Scientist: The target is a heavy metal-associated domain-containing protein from Ferrovibrio: MYVLSIEGMTCEACKRAISTAIGLAAPGIPFEVDLARNQVRFNALPTTAQATVRNAIRDAGYGILETGSR

The starting antibody Fv, numbered sequentially along each chain, is: VH: QVHLVQSGSELKKPGASVKVSCKASGYTFTEYAIKWVRQAPGQGLEWMGWIDPEDGYTAYAQGFTGRFVFSLDTSVDTAFLEISSLKTEDTGIYYCATTDVEYDDDDDDTRRQNSVWGRGTLVTVSS VL: QSVLTQPPSASGTPGQSVNISCSGSSSLMRNNDLYWYQQLPGTAPKLLIYRNTKRPSGVPDRFSGSKSDTSASLAISGLRSEDEADYYCATWDSSIREYLFGGGTKLTVL

The predicted pose of the binder on its target:
Amino acid sequence: MYVLSIEGMTCEACKRAISTAIGLAAPGIPFEVDLARNQVRFNALPTTAQATVRNAIRDAGYGILETGSR
Amino acid sequence: QVHLVQSGSELKKPGASVKVSCKASGYTFTEYAIKWVRQAPGQGLEWMGWIDPEDGYTAYAQGFTGRFVFSLDTSVDTAFLEISSLKTEDTGIYYCATTDVEYDDDDDDTRRQNSVWGRGTLVTVSS
Amino acid sequence: QSVLTQPPSASGTPGQSVNISCSGSSSLMRNNDLYWYQQLPGTAPKLLIYRNTKRPSGVPDRFSGSKSDTSASLAISGLRSEDEADYYCATWDSSIREYLFGGGTKLTVL
């Protein structure tokens, strides 16, 4: 599991914007956006897509506070 | 357990350069972004920007896009701030800190802690 | 352009309550989470409140935060002499991708 803690994800509109950005950056990769925990979670995110996903989140105006793997 | 240990005070002349270190211990270095914060004497806090050890991403606040460079040495879990062409108005305390993340997850037996700050590095620029 | 405004000072006596305000534009305050930091004399800042109202582990519940569309407030009940410090609000501004600090409030406990 690949987990990103997000700065600036404060509302449903933010959740939708982040979901759209990830969907465009990494088509076909499933993910969950959790507003209550300020997290984006992937069961599996290929190493080749990690930079693209991280940069899509940043380019949309959000920060990445923490990166965790399980 | 988590510590950020910063290098000692620096006394410099205008036009010189300085490199401040911030050594992390007690956690996986790539886990948190590292922010840099300046405090001029008797003044408030200024966010300078941050660096993410996971991928090397850097971002600088608008007032810090010139002479200020963040870098990493992941082999020794250390972040650096370099300031070139020093000016007297660069005098201040420079802090590094982990990002401000705190949560308690019912499905996870790992407890998250609040942010950790270095004690600061005084940089004095005087002719 | 975005600014967080705090009063430069506040005061109270031991056992009293005090509120420290932090104000900004509605677009900034409505859209972004608010943080509070305590800076005791001669020390690094310490996170006191995150996500408007949440306390990190080890921060006593006599510190509490609230936020509206244009302002936030840090409330300190049961004031103690060790609460004498500088207090900063901060927020992430997603429009410019930066953290912003307020100017700080010096709390004196008389």

Colleague: All the structures and binding outcomes here are computed, not measured.

Scientist: The first trial is heavy-chain D105L, in CDR-H3, where the aspartate forms a salt bridge with target R37. True or false: this swap weakens binding.

Colleague: True, predicted binding is far weaker. Leucine finds no lasting partner, and light-chain W92 loses its hold on target G61, Y62 and G63. Removing the charge may unsettle the wider interface. The starting design remains the reference.

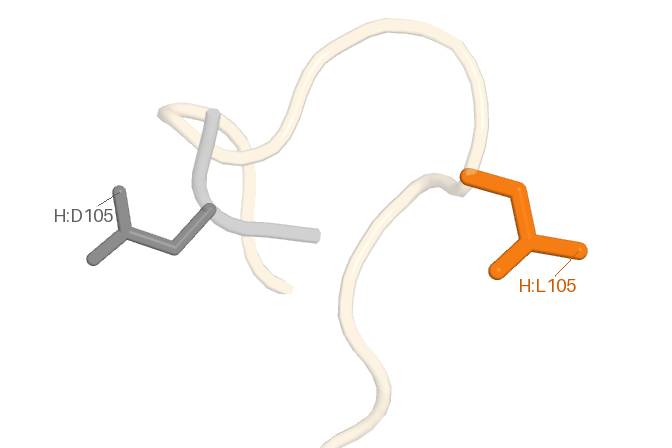
Heavy-chain D105L, with the old binder overlaid on the new pose, the old side chain gray and the new orange; target residues, blue in close-ups, are too distant to appear. In every panel, a dashed line is a polar contact in that particular model; the text goes by what most predictions agree on, which may be fewer bonds.

Scientist: Next come heavy-chain E31L and Y57L. E31, in CDR-H1, sits near the like-charged target E66 and makes a backbone hydrogen bond with T67. Y57, in CDR-H2, rests against target R58. Is this bad news for binding?

Colleague: Yes, predicted binding suffers badly, and no reliable pose emerges. Losing the aromatic ring beside R58 might outweigh any relief from repulsion, but the swaps can't be separated.

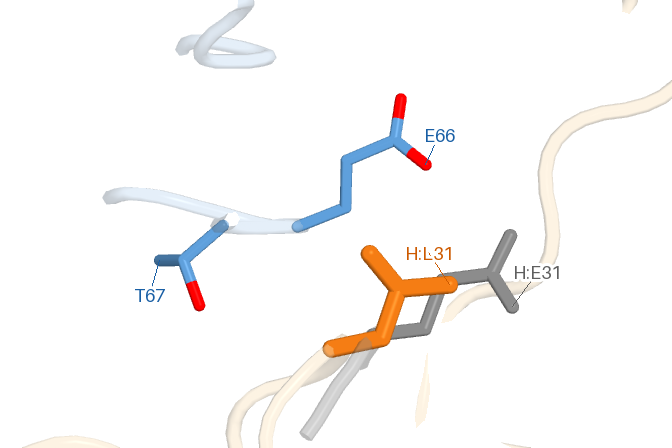
Heavy-chain E31L beside target E66 and T67.

Scientist: Rank heavy-chain V101I plus light-chain N31G against the reference. V101, in CDR-H3, touches target L65 and E66, while N31, in CDR-L1, hydrogen-bonds to target T10 through its backbone.

Colleague: The reference is predicted to bind much more strongly, and the variant's placement is uncertain. Isoleucine could crowd the target strand, or glycine could loosen the light-chain loop.

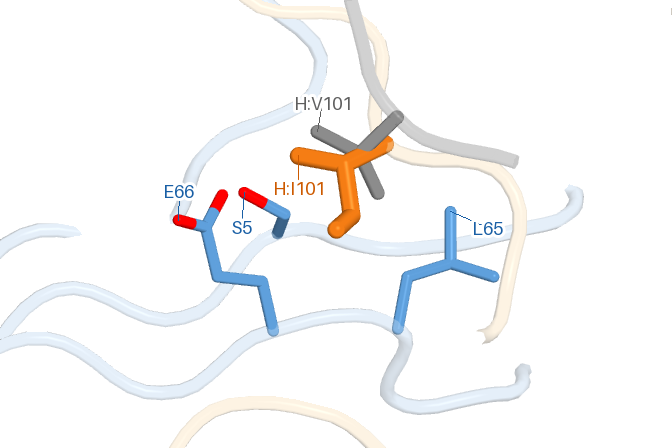
Heavy-chain V101I, overlaid on the earlier pose, with target S5, L65 and E66.

Scientist: Heavy-chain T99, in CDR-H3, contacts target L65 and hydrogen-bonds to its backbone. Light-chain W92, in CDR-L3, lies against target E7, Y62 and G63 and bonds to G61's backbone. Does T99P with W92M gain or lose affinity?

Colleague: It loses a great deal of predicted affinity, with no convincing pose. Proline lacks threonine's hydrogen-bond donors and methionine lacks tryptophan's broad ring, so either could be responsible.

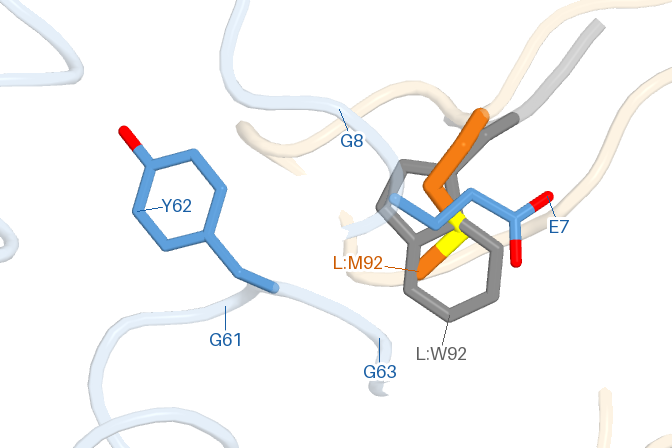
Light-chain W92M with target E7, G61, Y62 and G63.

Scientist: Back to heavy-chain Y57, the ring against target R58. Following Y57D alone, how does the binder compare?

Colleague: It is predicted to bind far worse, and its pose is unresolved. Aspartate might seem a natural partner for arginine, but heavy-chain D52 and D55 already pair with R58. This position probably needs a broad face more than another charge.

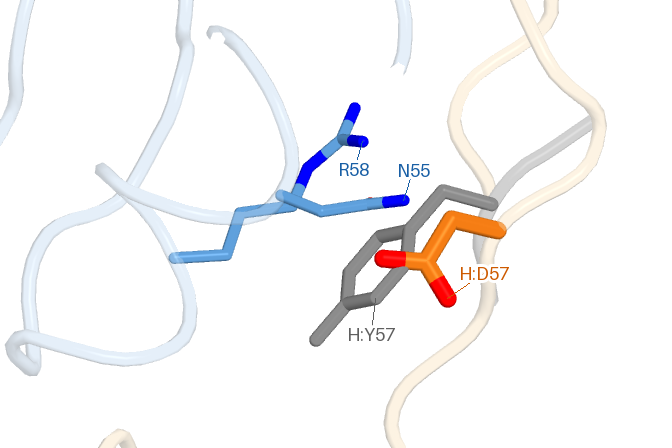
Heavy-chain Y57D, overlaid on the earlier pose, with target N55 and R58.

Scientist: Heavy-chain Y32, in CDR-H1, leans on target E66, and heavy-chain W50, in CDR-H2, covers target G63 and L65. True or false: Y32R with W50F makes a weaker binder.

Colleague: True, much weaker in the prediction. R32 forms a salt bridge with E66, but F50 falls out of contact, and light-chain Y35 and Y99 lose contacts with target E7. The smaller ring may leave a gap, though neither swap is isolated.

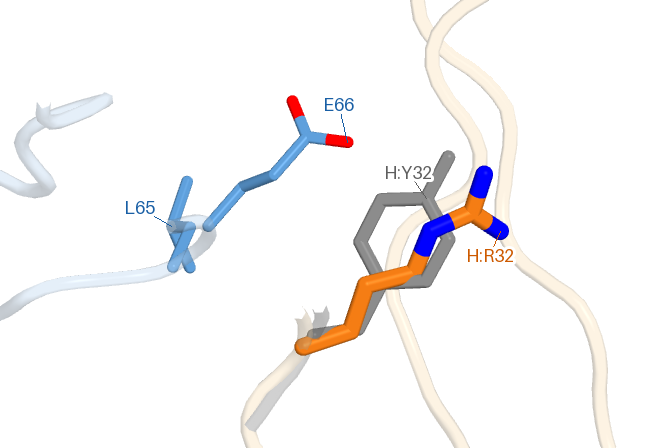
Heavy-chain Y32R with target L65 and E66.

Scientist: Heavy-chain E54, in CDR-H2, lies against target R54 and T67. Is E54D bad news?

Colleague: Yes, predicted binding drops sharply, leaving no trustworthy pose. The charge is unchanged but the side chain is shorter, which suggests that reach matters here.

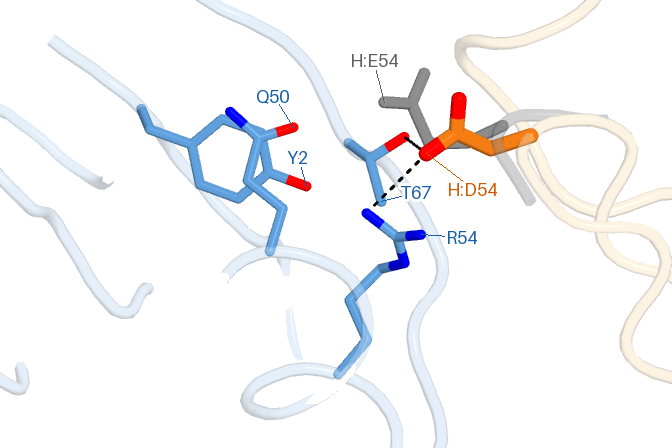
Heavy-chain E54D with target Y2, Q50, R54 and T67.

Scientist: Now heavy-chain D105S with light-chain R97G. D105 pairs with target R37. R97, in CDR-L3, lies along target D59 and G61 and hydrogen-bonds to D59's backbone. Which binds more strongly, variant or reference?

Colleague: The reference, by a wide predicted margin. S105 only grazes R37, and G97 hardly reaches G61. Heavy-chain D52 also loses its salt bridge to target R54. Both swaps remove a charged anchor, so both may contribute.

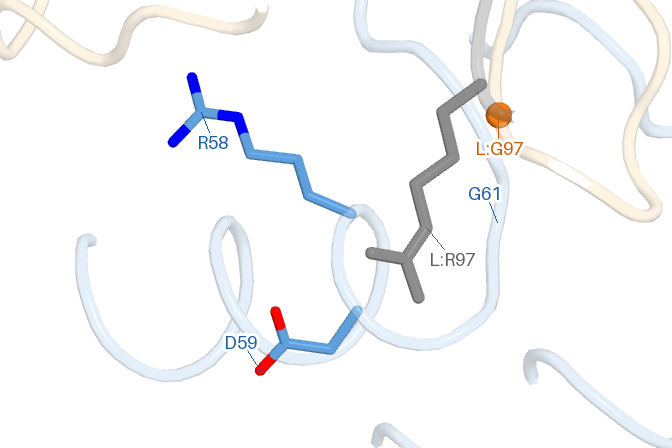
Light-chain R97G with target R58, D59 and G61.

Scientist: Light-chain S94, also in CDR-L3, just brushes target G61, which R97 contacts along with D59. Does light-chain S94P with R97K gain or lose affinity?

Colleague: It loses heavily in the prediction. P94 settles against G61, and K97 keeps the hydrogen bond but no longer lies along D59. Light-chain W92 also leaves target Y62 and G63. Lysine may be a poor substitute for arginine's flat tip, but the proline confounds that reading.

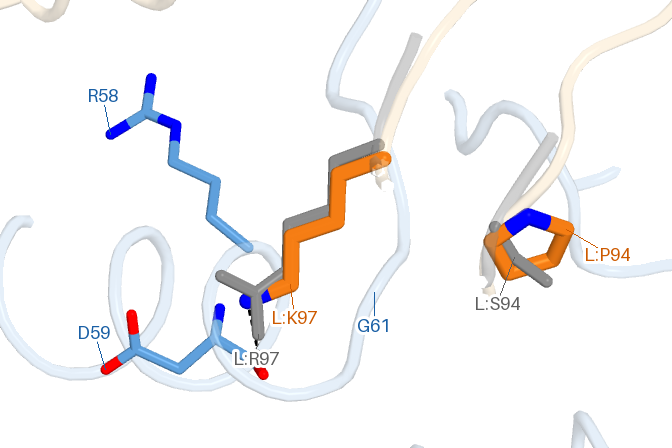
Light-chain R97K and S94P with target R58, D59 and G61.

Scientist: Following light-chain R97S alone, at that same D59 and G61 contact, how does binding compare?

Colleague: It is predicted to be far worse. Serine scarcely meets G61 and loses D59, while heavy-chain D52's bridge to target R54 disappears. This isolates position 97, where arginine's length and hydrogen bonding seem to steady the complex.

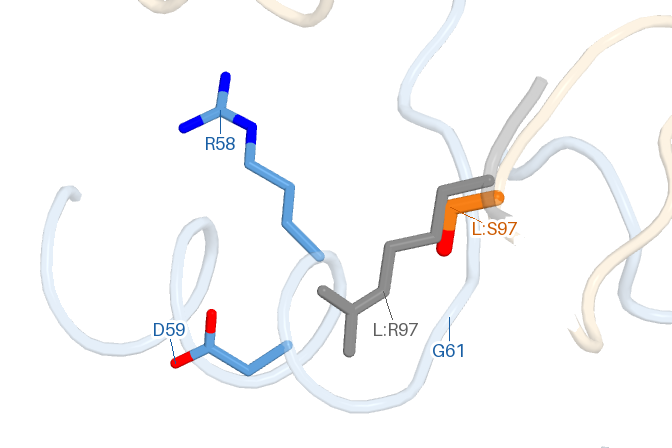
Light-chain R97S with target R58, D59 and G61.

Scientist: Return to heavy-chain E54, against target R54 and T67. True or false: E54F weakens binding.

Colleague: False, predicted binding becomes stronger, and this variant is the new reference. Phenylalanine keeps both contacts and adds target Y2. Taken with the aspartate result, this suggests the site rewards reach and surface area more than negative charge.

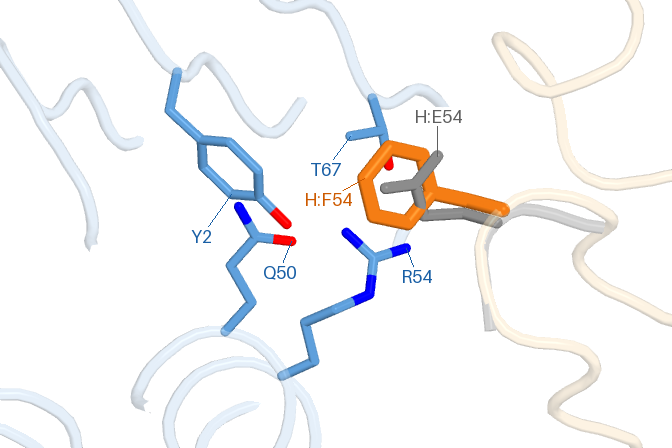
Heavy-chain E54F with target Y2, Q50, R54 and T67.

Scientist: The next trial combines heavy-chain F54E with light-chain S94P. F54 touches target Y2, R54 and T67, and S94 skims target G61. Is that bad news?

Colleague: Yes, predicted binding falls a long way. E54 forms a salt bridge with R54 but gives up Y2, while P94 contacts G61 and Y62. Losing the ring is the likely cost, given the previous trial, although the proline may contribute. F54 stays.

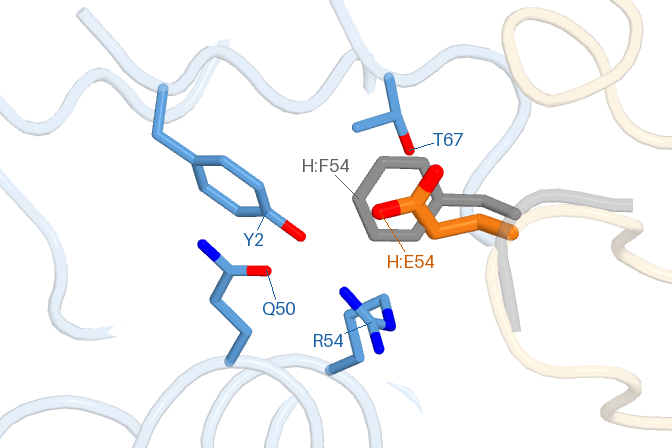
Heavy-chain F54E with target Y2, Q50, R54 and T67.

Scientist: Rank heavy-chain Q113R plus light-chain S94P against the reference. Q113, in CDR-H3, has no regular partner on the target, and S94 has only its faint touch on G61.

Colleague: The variant appears stronger in the prediction, so both swaps carry forward. R113 forms a salt bridge with target E7, and P94 rests on G61. Heavy-chain Y32 and R111 also gain polar contacts with target E66. A positive charge plausibly suits E7, which has the acidic light-chain D33 nearby, but neither swap can claim the gain alone.

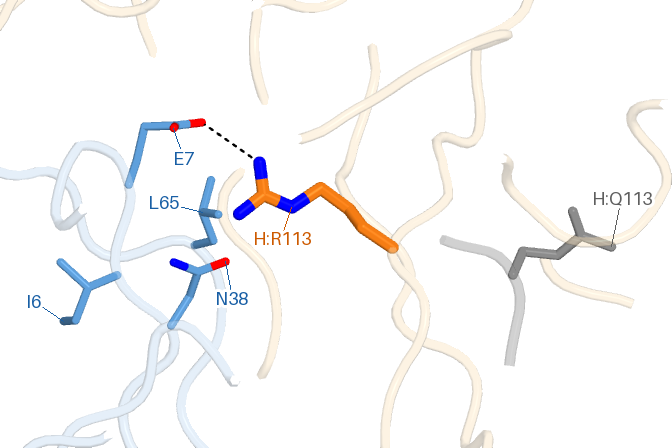
Heavy-chain Q113R, with the old binder overlaid on the new pose, beside target I6, E7, N38 and L65.

Scientist: Light-chain N32, in CDR-L1, makes only glancing contact with target T10. Does N32Y gain or lose affinity?

Colleague: It loses predicted affinity, so the reference stands. Tyrosine engages T10 no better. Elsewhere, heavy-chain W50 reaches target E7 and light-chain D33 moves away from that like charge. Those shifts look helpful, so the contacts don't explain the loss.

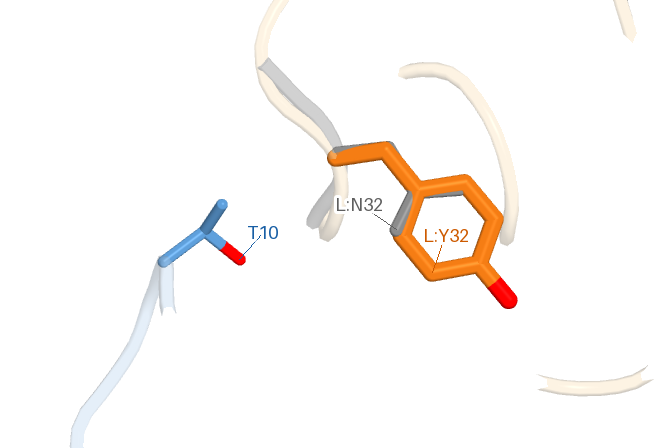
Light-chain N32Y beside target T10.

Scientist: Heavy-chain Y32 now touches and hydrogen-bonds to target E66, while heavy-chain T58, in CDR-H2, makes no sustained target contact. Following Y32K with T58I, how does the binder compare?

Colleague: It is predicted to bind better and becomes the reference. K32 lies against E66 and forms a salt bridge, while heavy-chain R111 loses its own. I58 stays clear of the target. The lysine's charge pairing is a plausible cause, but isoleucine could act indirectly. Arginine at 32 made that bridge too, in a variant that fared poorly alongside W50F, so the bridge guarantees nothing.

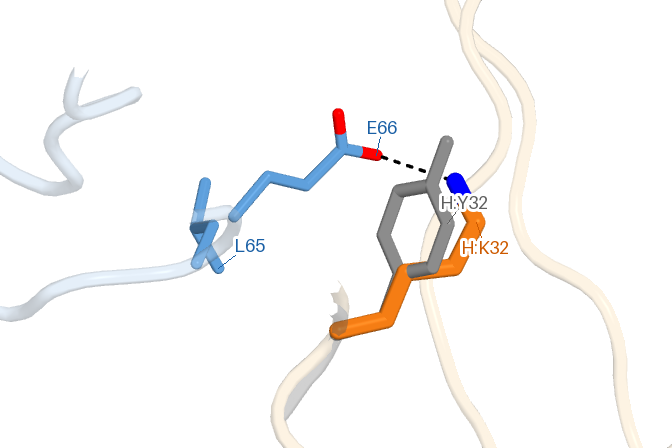
Heavy-chain Y32K with target L65 and E66.

Scientist: Heavy-chain D100, in CDR-H3, sits at the fringe of target E66. True or false: D100E makes a weaker binder.

Colleague: False, predicted binding barely shifts. Glutamate remains just as marginal to E66, so the extra length probably has little to act on. The reference keeps D100.

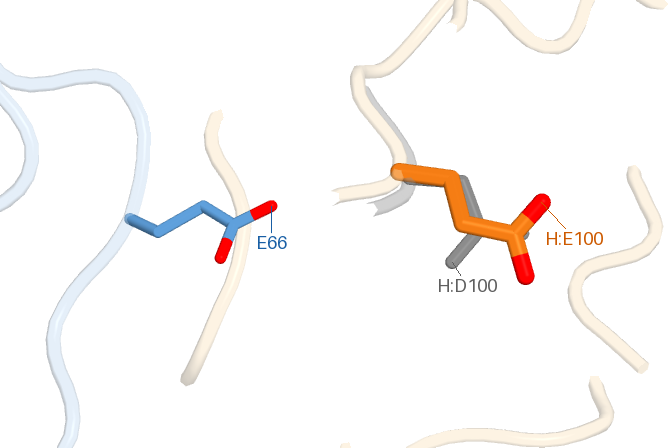
Heavy-chain D100E beside target E66.

Scientist: Which design is best overall?

Colleague: The one with heavy-chain Y32K, E54F, T58I and Q113R plus light-chain S94P. It has a confidently modelled interface and is predicted to bind far better than the start: VH: QVHLVQSGSELKKPGASVKVSCKASGYTFTEKAIKWVRQAPGQGLEWMGWIDPFDGYIAYAQGFTGRFVFSLDTSVDTAFLEISSLKTEDTGIYYCATTDVEYDDDDDDTRRRNSVWGRGTLVTVSS VL: QSVLTQPPSASGTPGQSVNISCSGSSSLMRNNDLYWYQQLPGTAPKLLIYRNTKRPSGVPDRFSGSKSDTSASLAISGLRSEDEADYYCATWDPSIREYLFGGGTKLTVL

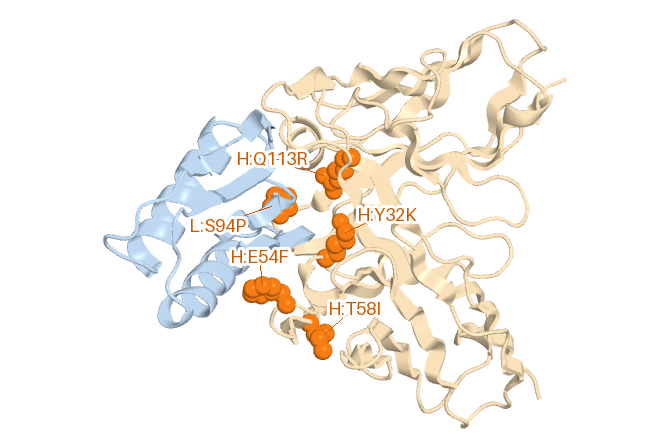
The final complex, with the target pale blue, the binder pale orange and the changed side chains as orange spheres.

Scientist: So what does this target want from a binder?

Colleague: The predictions favor a large aromatic at heavy-chain 54, spanning target Y2, R54 and T67. Around it, they favor acidic heavy-chain D52 and D55 for target R54 and R58, with the ring of Y57 against R58. Heavy-chain E31 and A33 make backbone bonds to the target strand at T67 and L65, and heavy-chain W50 covers G63 and L65.

The preferred design also meets target E66 and E7 with positive charges, heavy-chain K32 and R113, though each arrived with a second swap. Light-chain Y35 and Y99 hydrogen-bond to E7, while light-chain W92, P94 and R97 gather around target G61, with R97 reaching the backbone of R58 and D59.

The predictions argue against shortening heavy-chain 54 or light-chain 97, putting aspartate at heavy-chain 57, and adding a ring at light-chain 32. They also disfavor leucine for heavy-chain D105, even though that aspartate ends up holding target R37 through a backbone hydrogen bond. Above all, they discourage trading a well-seated ring for a charge just because an opposite charge lies nearby.